Recognition of a proline-rich loop on an actinomycete nucleotidyltransferase

A protein loop poses a mixed chemical problem, because its side chains and exposed backbone may call for different partners. On this nucleotidyltransferase from Actinomycetes, prolines, a leucine and a tyrosine lay close to charged residues. The binder was a helical miniprotein of 89 residues.

Target sequence: MFQELLSLELPTADFVIAGSGPMLAHGIKPEIGDLDIVARGAAWKKAISLGEPVPAPLGYVEHVLFFSGNVEVLNGWFAYSVDELIEEADVFSGLNFSPLKRVLEWKTQLARKKDRADIEAIHRYLRTRT

Starting binder: GFDFDDEAGLEEIERRVPSFSDSEVLFAHYRAYRAFSDRVRGKSISPSQREAYRRLLRRLRQAVIRRKLVDELEDLYGLTVEEVRRRLR

Folding the sequences together gives this model.
Amino acid sequence: MFQELLSLELPTADFVIAGSGPMLAHGIKPEIGDLDIVARGAAWKKAISLGEPVPAPLGYVEHVLFFSGNVEVLNGWFAYSVDELIEEADVFSGLNFSPLKRVLEWKTQLARKKDRADIEAIHRYLRTRT
Amino acid sequence: GFDFDDEAGLEEIERRVPSFSDSEVLFAHYRAYRAFSDRVRGKSISPSQREAYRRLLRRLRQAVIRRKLVDELEDLYGLTVEEVRRRLR
Repeated sequence: MFQELLSLELPTADFVIAGSGPMLAHGIKPEIGDLDIVARGAAWKKAISLGEPVPAPLGYVEHVLFFSGNVEVLNGWFAYSVDELIEEADVFSGLNFSPLKRVLEWKTQLARKKDRADIEAIHRYLRTRT
Repeated sequence: GFDFDDEAGLEEIERRVPSFSDSEVLFAHYRAYRAFSDRVRGKSISPSQREAYRRLLRRLRQAVIRRKLVDELEDLYGLTVEEVRRRLR
């Protein structure tokens, strides 16, 4: 799925990998269901030239799905500023990833049953790296 | 009920969100999302309508998250309006 993302040729300065992607980059999860890409400017414009933007299921942002949903590109993420998410990103292999503290924030806010294990895994990871 | 296809209707719903029950938040989100999606896919949406839907849906999503209703909302995807009405009555 990272090779699929790279094949879109999105300007890397204009997106950040959010959702559970940072857990994959840190090695906290061995795999994830999809990549959530929060894009602005040229990256968003490129994405909508390659696919049709429609409202995302939680309704207030738009997204384009690629590769049967393996890569999802969105034009916003919760109440966060996309500019701030990109600015604060950690970089792995030339790609922007949201810090783990942000992953904790949105998983805690969502409070889905499936997020409980992820939250615990992040906390365990952070304890061993102090 | 509310008019999910008219900008004035969307504004009225937005004003009422703080007083909504959990079921009303879920139904309003479902209906607003469905109306927005239909208009976007049908390419029958003006810039002002698009912004009105986005603003309303942002507020409804904030309410869904605050009330911890995300799993409940996700269960409504793919149901018809009538099925959702029966489920949320």

Initially, binder helices 2 and 3 met the target's loop from Pro55 to Glu62, while helices 3 and 4 reached a second patch, from Gln109 to Lys113. All structures and outcomes were computed, and none was confirmed by experiment. Each variant was made from, and compared with, the best design so far, called the incumbent. Replacements were always in the binder.

1. For glycine in place of Ser37, the model expected binding to fall sharply. The serine, in helix 2, had only grazed the target's Pro55, yet the variant could not be placed reliably on the target. So faint a contact explained little; glycine's flexibility may have unsettled the helix.

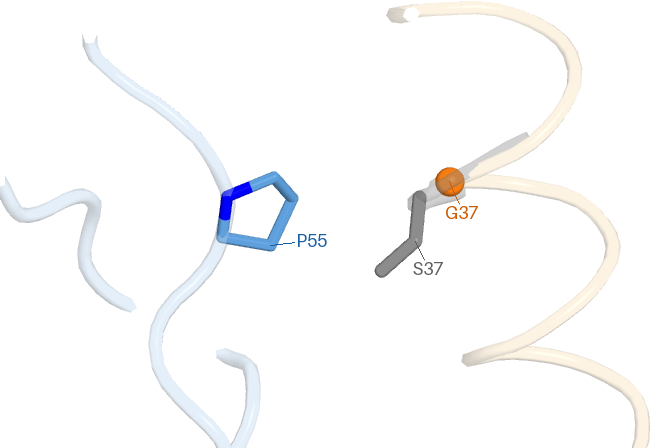
Glycine in place of Ser37 near target Pro55, overlaid on the incumbent's pose, with the old side chain gray, the new residue orange and target residues blue. Here and below, any dashes link polar atoms that lie close in one sampled model; the text follows the consensus of the predictions, so the two can differ.

2. Introducing tryptophan in place of Tyr33 and proline in place of Tyr77 raised the predicted affinity. Tyr33 had lain against the target's loop from Pro55 to Gly59. Tryptophan, whose ring NH can donate a hydrogen bond, packed on both prolines and bonded to the backbone at Pro55 and Ala56. Binder Pro77 kept its predecessor's packing on target Pro57 without the backbone bond, and binder Lys43 gained a salt bridge to target Glu52. The pair was carried forward, their separate contributions unknown.

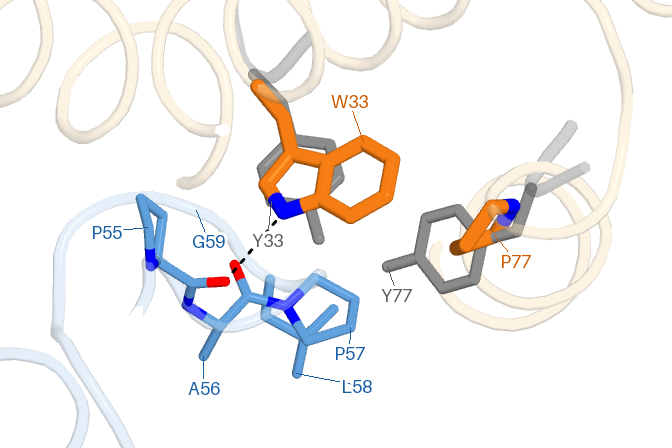
Tryptophan in place of Tyr33 and proline in place of Tyr77, with target Pro55 to Gly59.

3. The computed effect of tryptophan in place of Phe36 was beneficial. Phenylalanine had packed only on the target's Pro55, whereas the larger ring also reached Tyr60 and Glu62. This wider coverage apparently outweighed the loss of binder Trp33's bond to target Ala56 and binder Arg41's contact with target Val54. The variant became the incumbent.

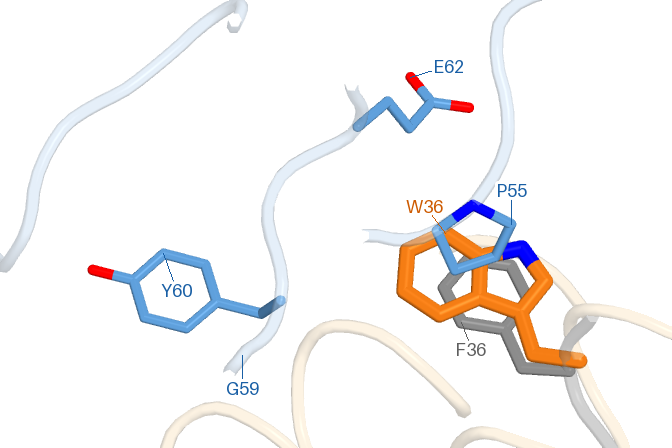
Tryptophan in place of Phe36, with target Pro55, Tyr60 and Glu62.

4. Alanine in place of both Arg61 and Val84 gave a binder predicted to be about equivalent. Arg61, in helix 3, had bonded to the target's Leu58 backbone and packed on Gly59, Tyr60 and Phe78; alanine kept only Tyr60. Position 84 made no lasting contact in either form. The arginine thus seemed dispensable, perhaps because confining a long, charged chain offset its contacts. The incumbent stayed.

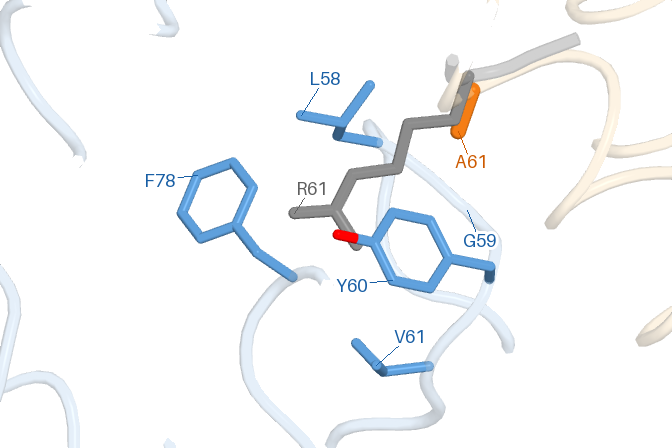
Alanine in place of Arg61, with target Leu58, Gly59, Tyr60 and Phe78.

5. The variant with glutamine in place of Ser37 and alanine in place of Leu57 probably bound worse, according to the model. Glutamine, like serine, merely brushed the target's Pro55, and alanine still met Tyr60. However, binder Arg54 lost its bond to the target's Tyr60 backbone, and binder Arg61 left target Phe78. The smaller side chain may have loosened helix 3's fit, though neither replacement was isolated.

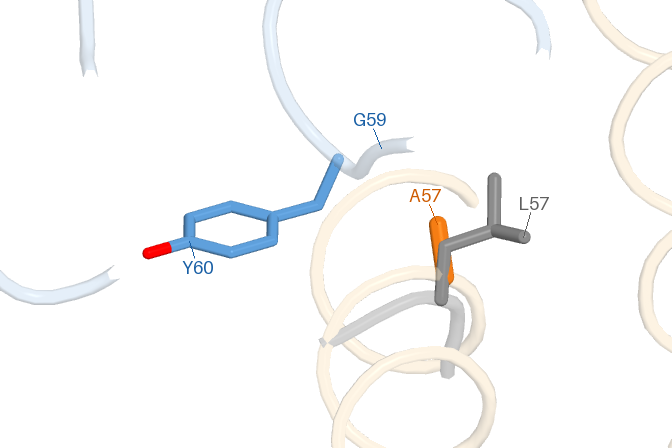
Alanine in place of Leu57, with target Gly59 and Tyr60.

6. With leucine in place of both Trp33 and Trp36, the predicted affinity declined steeply. Leu33 retained the target's Pro57 but lost both packing and hydrogen bonding at Pro55, while Leu36 touched Pro55 alone. Nonpolar character was apparently insufficient without the breadth or NH group of the tryptophan rings.

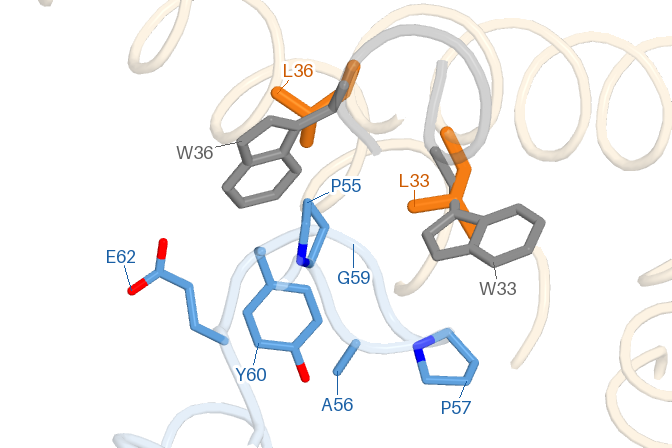
Leucine in place of Trp33 and Trp36, with target Pro55, Pro57, Tyr60 and Glu62.

7. For isoleucine in place of Trp33 and asparagine in place of Leu73, binding was expected to drop far below the incumbent's. No dependable arrangement emerged. Isoleucine could not supply tryptophan's bond to the target's Pro55 backbone, and asparagine put a polar amide where leucine had covered target Leu58. Either change could have been responsible.

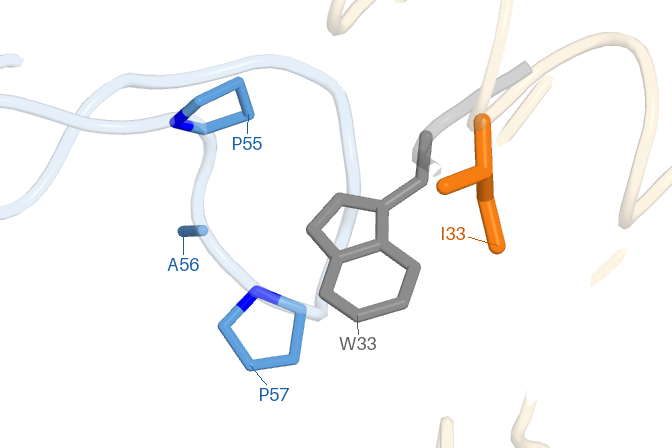
Isoleucine in place of Trp33, with target Pro55, Ala56 and Pro57.

8. Introducing asparagine in place of Arg54 and glutamine in place of Asp71 greatly lowered the modelled affinity. Asparagine preserved the bond to the target's Tyr60 backbone. In helix 4, Asp71 had packed on target Arg112 and bonded to the Lys113 backbone, but glutamine scarcely reached either. A short, negative side chain plausibly suited this basic patch, although arginine's removal may also have mattered.

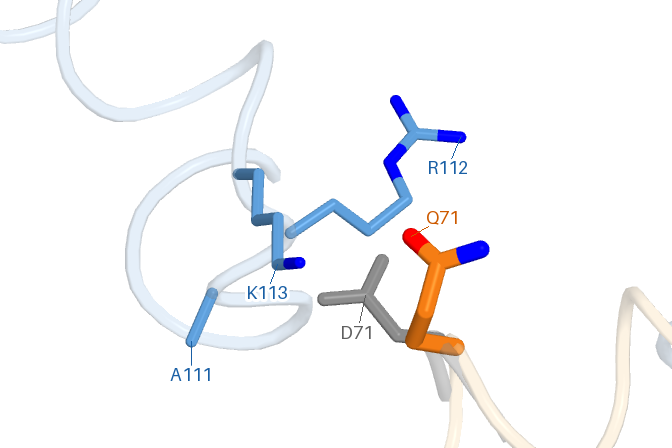
Glutamine in place of Asp71, with target Arg112 and Lys113.

9. The predicted effect of glutamate in place of Trp36 and histidine in place of Pro77 was strongly detrimental. Histidine still packed on the target's Pro57. Glutamate kept Pro55 but gave up Tyr60 and Glu62, whose like charge may have repelled it. Binder Leu73 and Glu74 also lost contact with target Leu58.

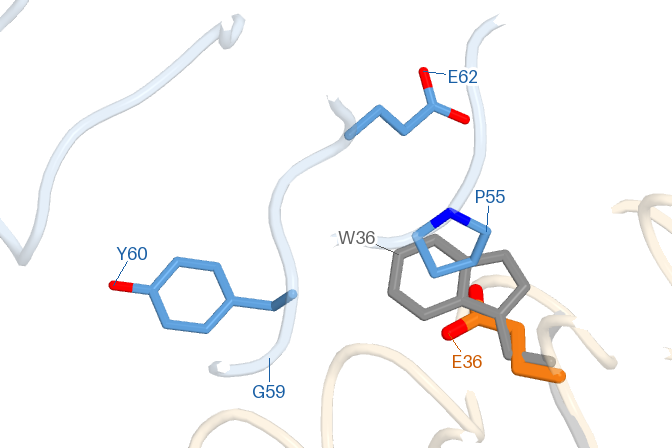
Glutamate in place of Trp36, with target Pro55, Tyr60 and Glu62.

10. Tryptophan in place of Val40 and glutamate in place of Arg54 yielded a binder predicted to be severely impaired. Valine had packed on the target's Pro55; tryptophan added a backbone bond at Pro53 and contact with Glu62, which binder Trp36 lost. Binder Glu54 forfeited the bond to target Tyr60. Crowding between the rings, or repulsion from target Glu62, may have outweighed the new contacts.

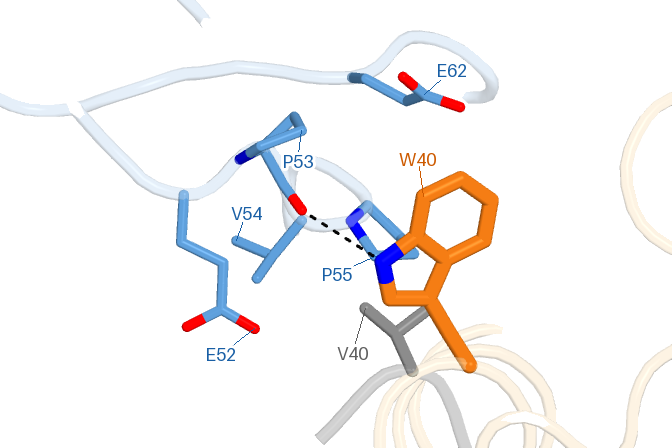
Tryptophan in place of Val40, with target Pro53, Pro55 and Glu62.

11. The variant with glutamine in place of Arg61 and leucine in place of Glu74 probably bound better, by the model's estimate. Arginine had bonded to the target's backbone at Leu58. Glutamine, whose amide both donates and accepts hydrogen bonds, engaged it at Pro57, Gly59 and Tyr60. Leucine gave up a salt bridge to target Arg112 but covered the nonpolar Pro57 as well as Leu58. Binder His29 also gained a bond to the target's Pro57 backbone. Both replacements were kept, and the credit could not be divided.

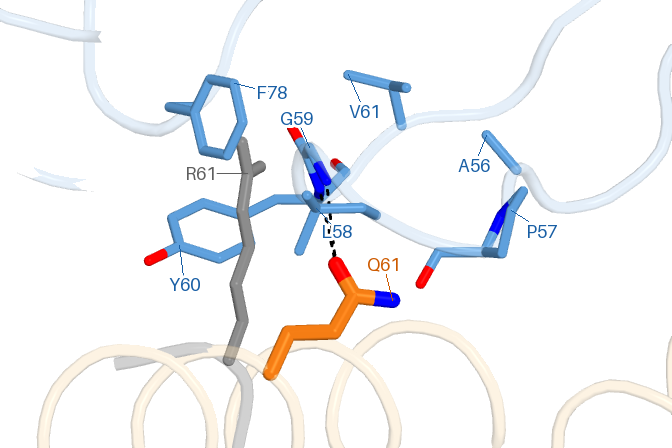
Glutamine in place of Arg61, with target Pro57 to Tyr60.

12. With glutamate in place of Ile65, the computed affinity declined drastically, and no credible complex formed. The isoleucine, in helix 3, had nestled among the target's Tyr60, Phe78, Gln109 and Leu110. Stripping water from a charged group in this largely nonpolar hollow was presumably costly.

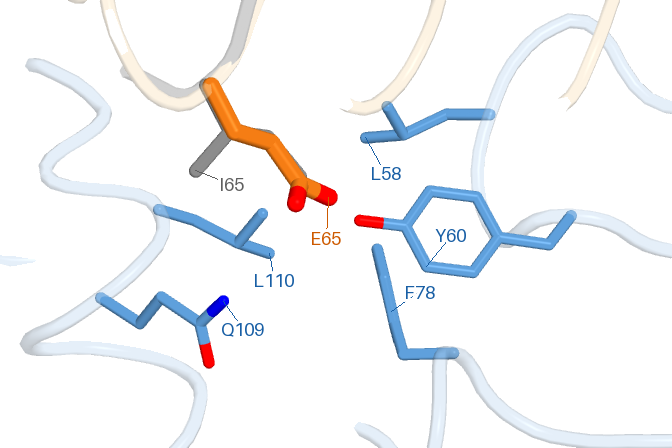
Glutamate in place of Ile65, overlaid on the incumbent's pose, with target Tyr60, Phe78, Gln109 and Leu110.

13. For tryptophan in place of Gln62 and phenylalanine in place of Leu73, the model expected a large fall in binding. Glutamine had packed on the target's Tyr60; tryptophan also bonded to it and reached Gln109. Phenylalanine pressed on target Pro57, which leucine had only skimmed. These gains did not explain the result, though the added bulk may have displaced helix 2, where His29, Ser37 and Val40 lost contacts.

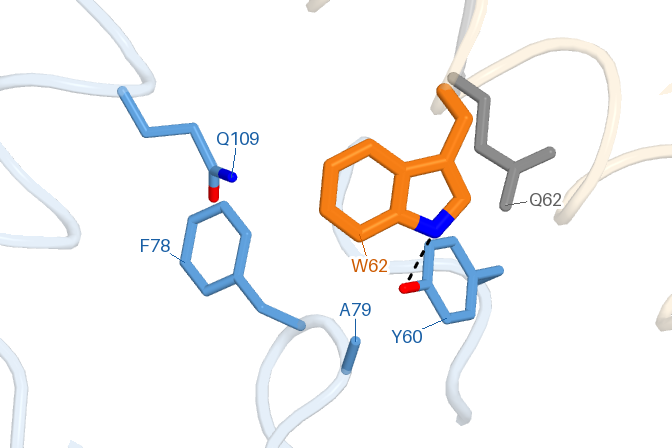
Tryptophan in place of Gln62, with target Tyr60 and Gln109.

14. Introducing glycine in place of Ser37 and glutamine in place of Ile65 lowered the predicted affinity markedly, leaving the binder's position uncertain. Serine's packing on the target's Pro55 and isoleucine's fit against Tyr60, Phe78 and Leu110 were both at stake. Since the glycine alone had been disruptive earlier, the neutral amide's effect could not be judged.

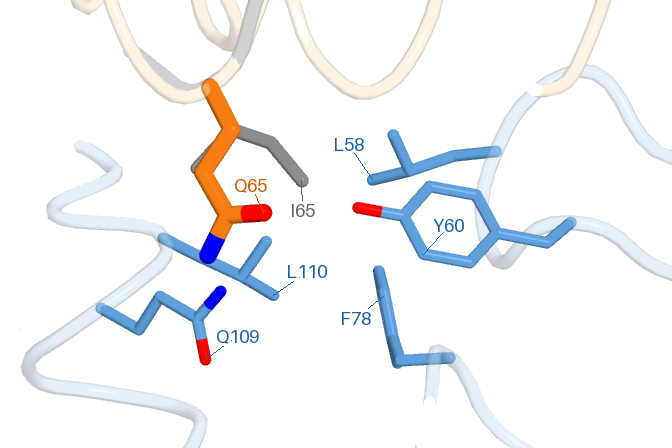
Glutamine in place of Ile65, overlaid on the incumbent's pose, with target Tyr60, Phe78 and Leu110.

15. The modelled effect of leucine in place of Val40 was highly detrimental. Valine had rested on the target's Glu52 and Val54, whereas leucine met Val54 and Pro55. Farther away, binder His29 and Gln61 both lost their bonds to the target's Pro57 backbone, suggesting that the longer side chain had nudged the loop out of alignment.

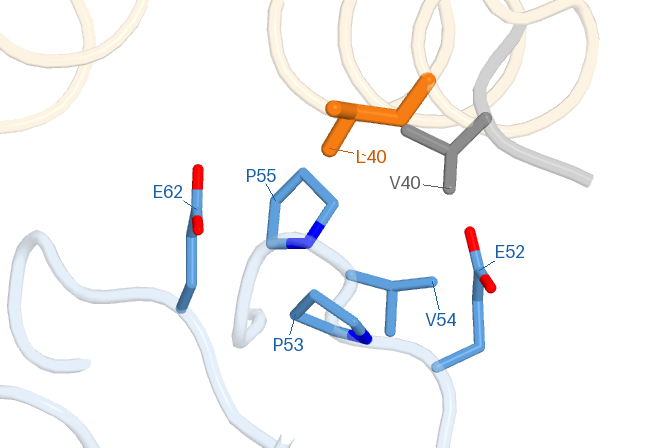
Leucine in place of Val40, with target Glu52, Val54 and Pro55.

16. Tyrosine in place of Arg54 and alanine in place of Arg58 gave a binder predicted to be much weaker. Arg54, which by then formed a salt bridge with the target's Glu62, gave way to a ring packed on Tyr60. Alanine kept Arg58's contact with that same tyrosine. The lost charge pair was a plausible cause, although binder His29 also left target Pro57.

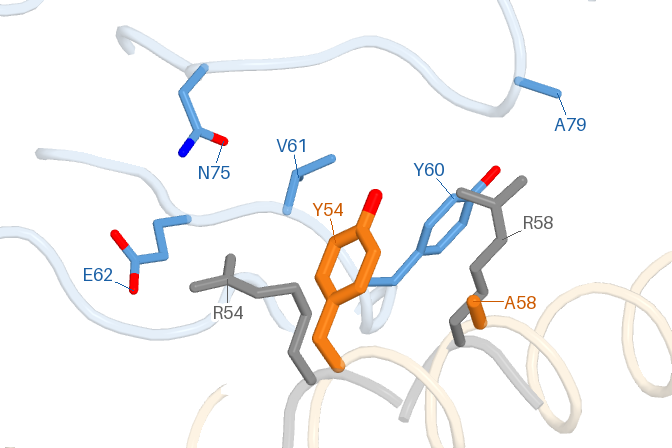
Tyrosine in place of Arg54 and alanine in place of Arg58, with target Tyr60 and Glu62.

17. The variant with threonine in place of Val40 and valine in place of Arg58 probably bound about equally, as modelled. Threonine, similar to valine in shape, kept the target's Glu52 but not Val54, and binder Val58 still packed on target Tyr60. Binder Gln61 lost its bond to target Pro57. Size apparently mattered more than polarity at position 40, and charge seemed unnecessary at 58. The incumbent remained.

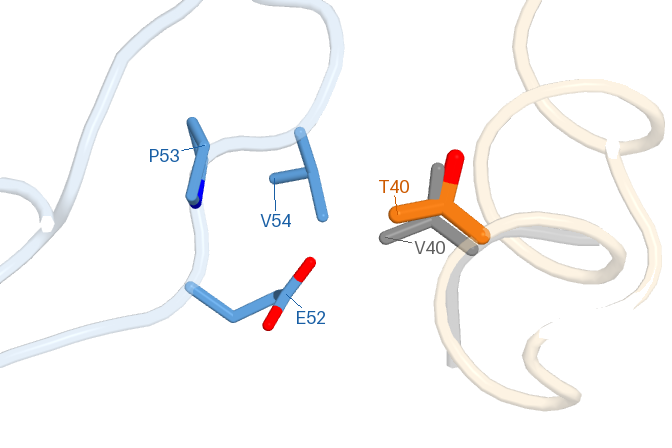
Threonine in place of Val40, with target Glu52 and Val54.

The best design was variant 11, carrying Trp33, Trp36, Gln61, Leu74 and Pro77. Its interface was confidently modelled, and its predicted binding far exceeded the starting binder's.

Final binder: GFDFDDEAGLEEIERRVPSFSDSEVLFAHYRAWRAWSDRVRGKSISPSQREAYRRLLRRLQQAVIRRKLVDELLDLPGLTVEEVRRRLR

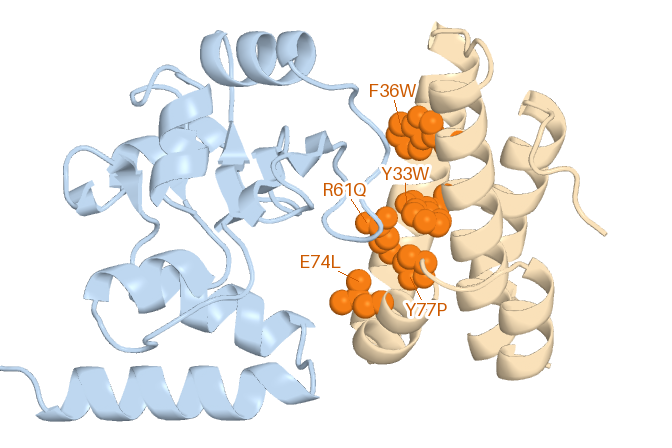
The final complex, with the target pale blue, the binder pale orange and side chains differing from the start as orange spheres.

The predictions favored broad rings and backbone hydrogen bonding along the target's loop: binder Trp33 and Trp36 around Pro55, with His29 and Gln61 bonding to the backbone. They favored nonpolar cover from binder Leu74 and Pro77 at target Pro57, and from Ile65 in the hollow by target Tyr60 and Phe78. At the margins, they favored binder Arg54 near target Glu62 and binder Asp71 beside target Arg112 and Lys113, and position 40 needed to stay compact. Among these preferences, only those at 36, 40 and 65 rested on single replacements.

The clearest features to avoid were glycine at binder position 37, a negative charge at 65 and a longer side chain at 40. Paired replacements also argued against shrinking the tryptophans, removing Arg54, or adding bulk at 62 and 73 together, even when new contacts appeared.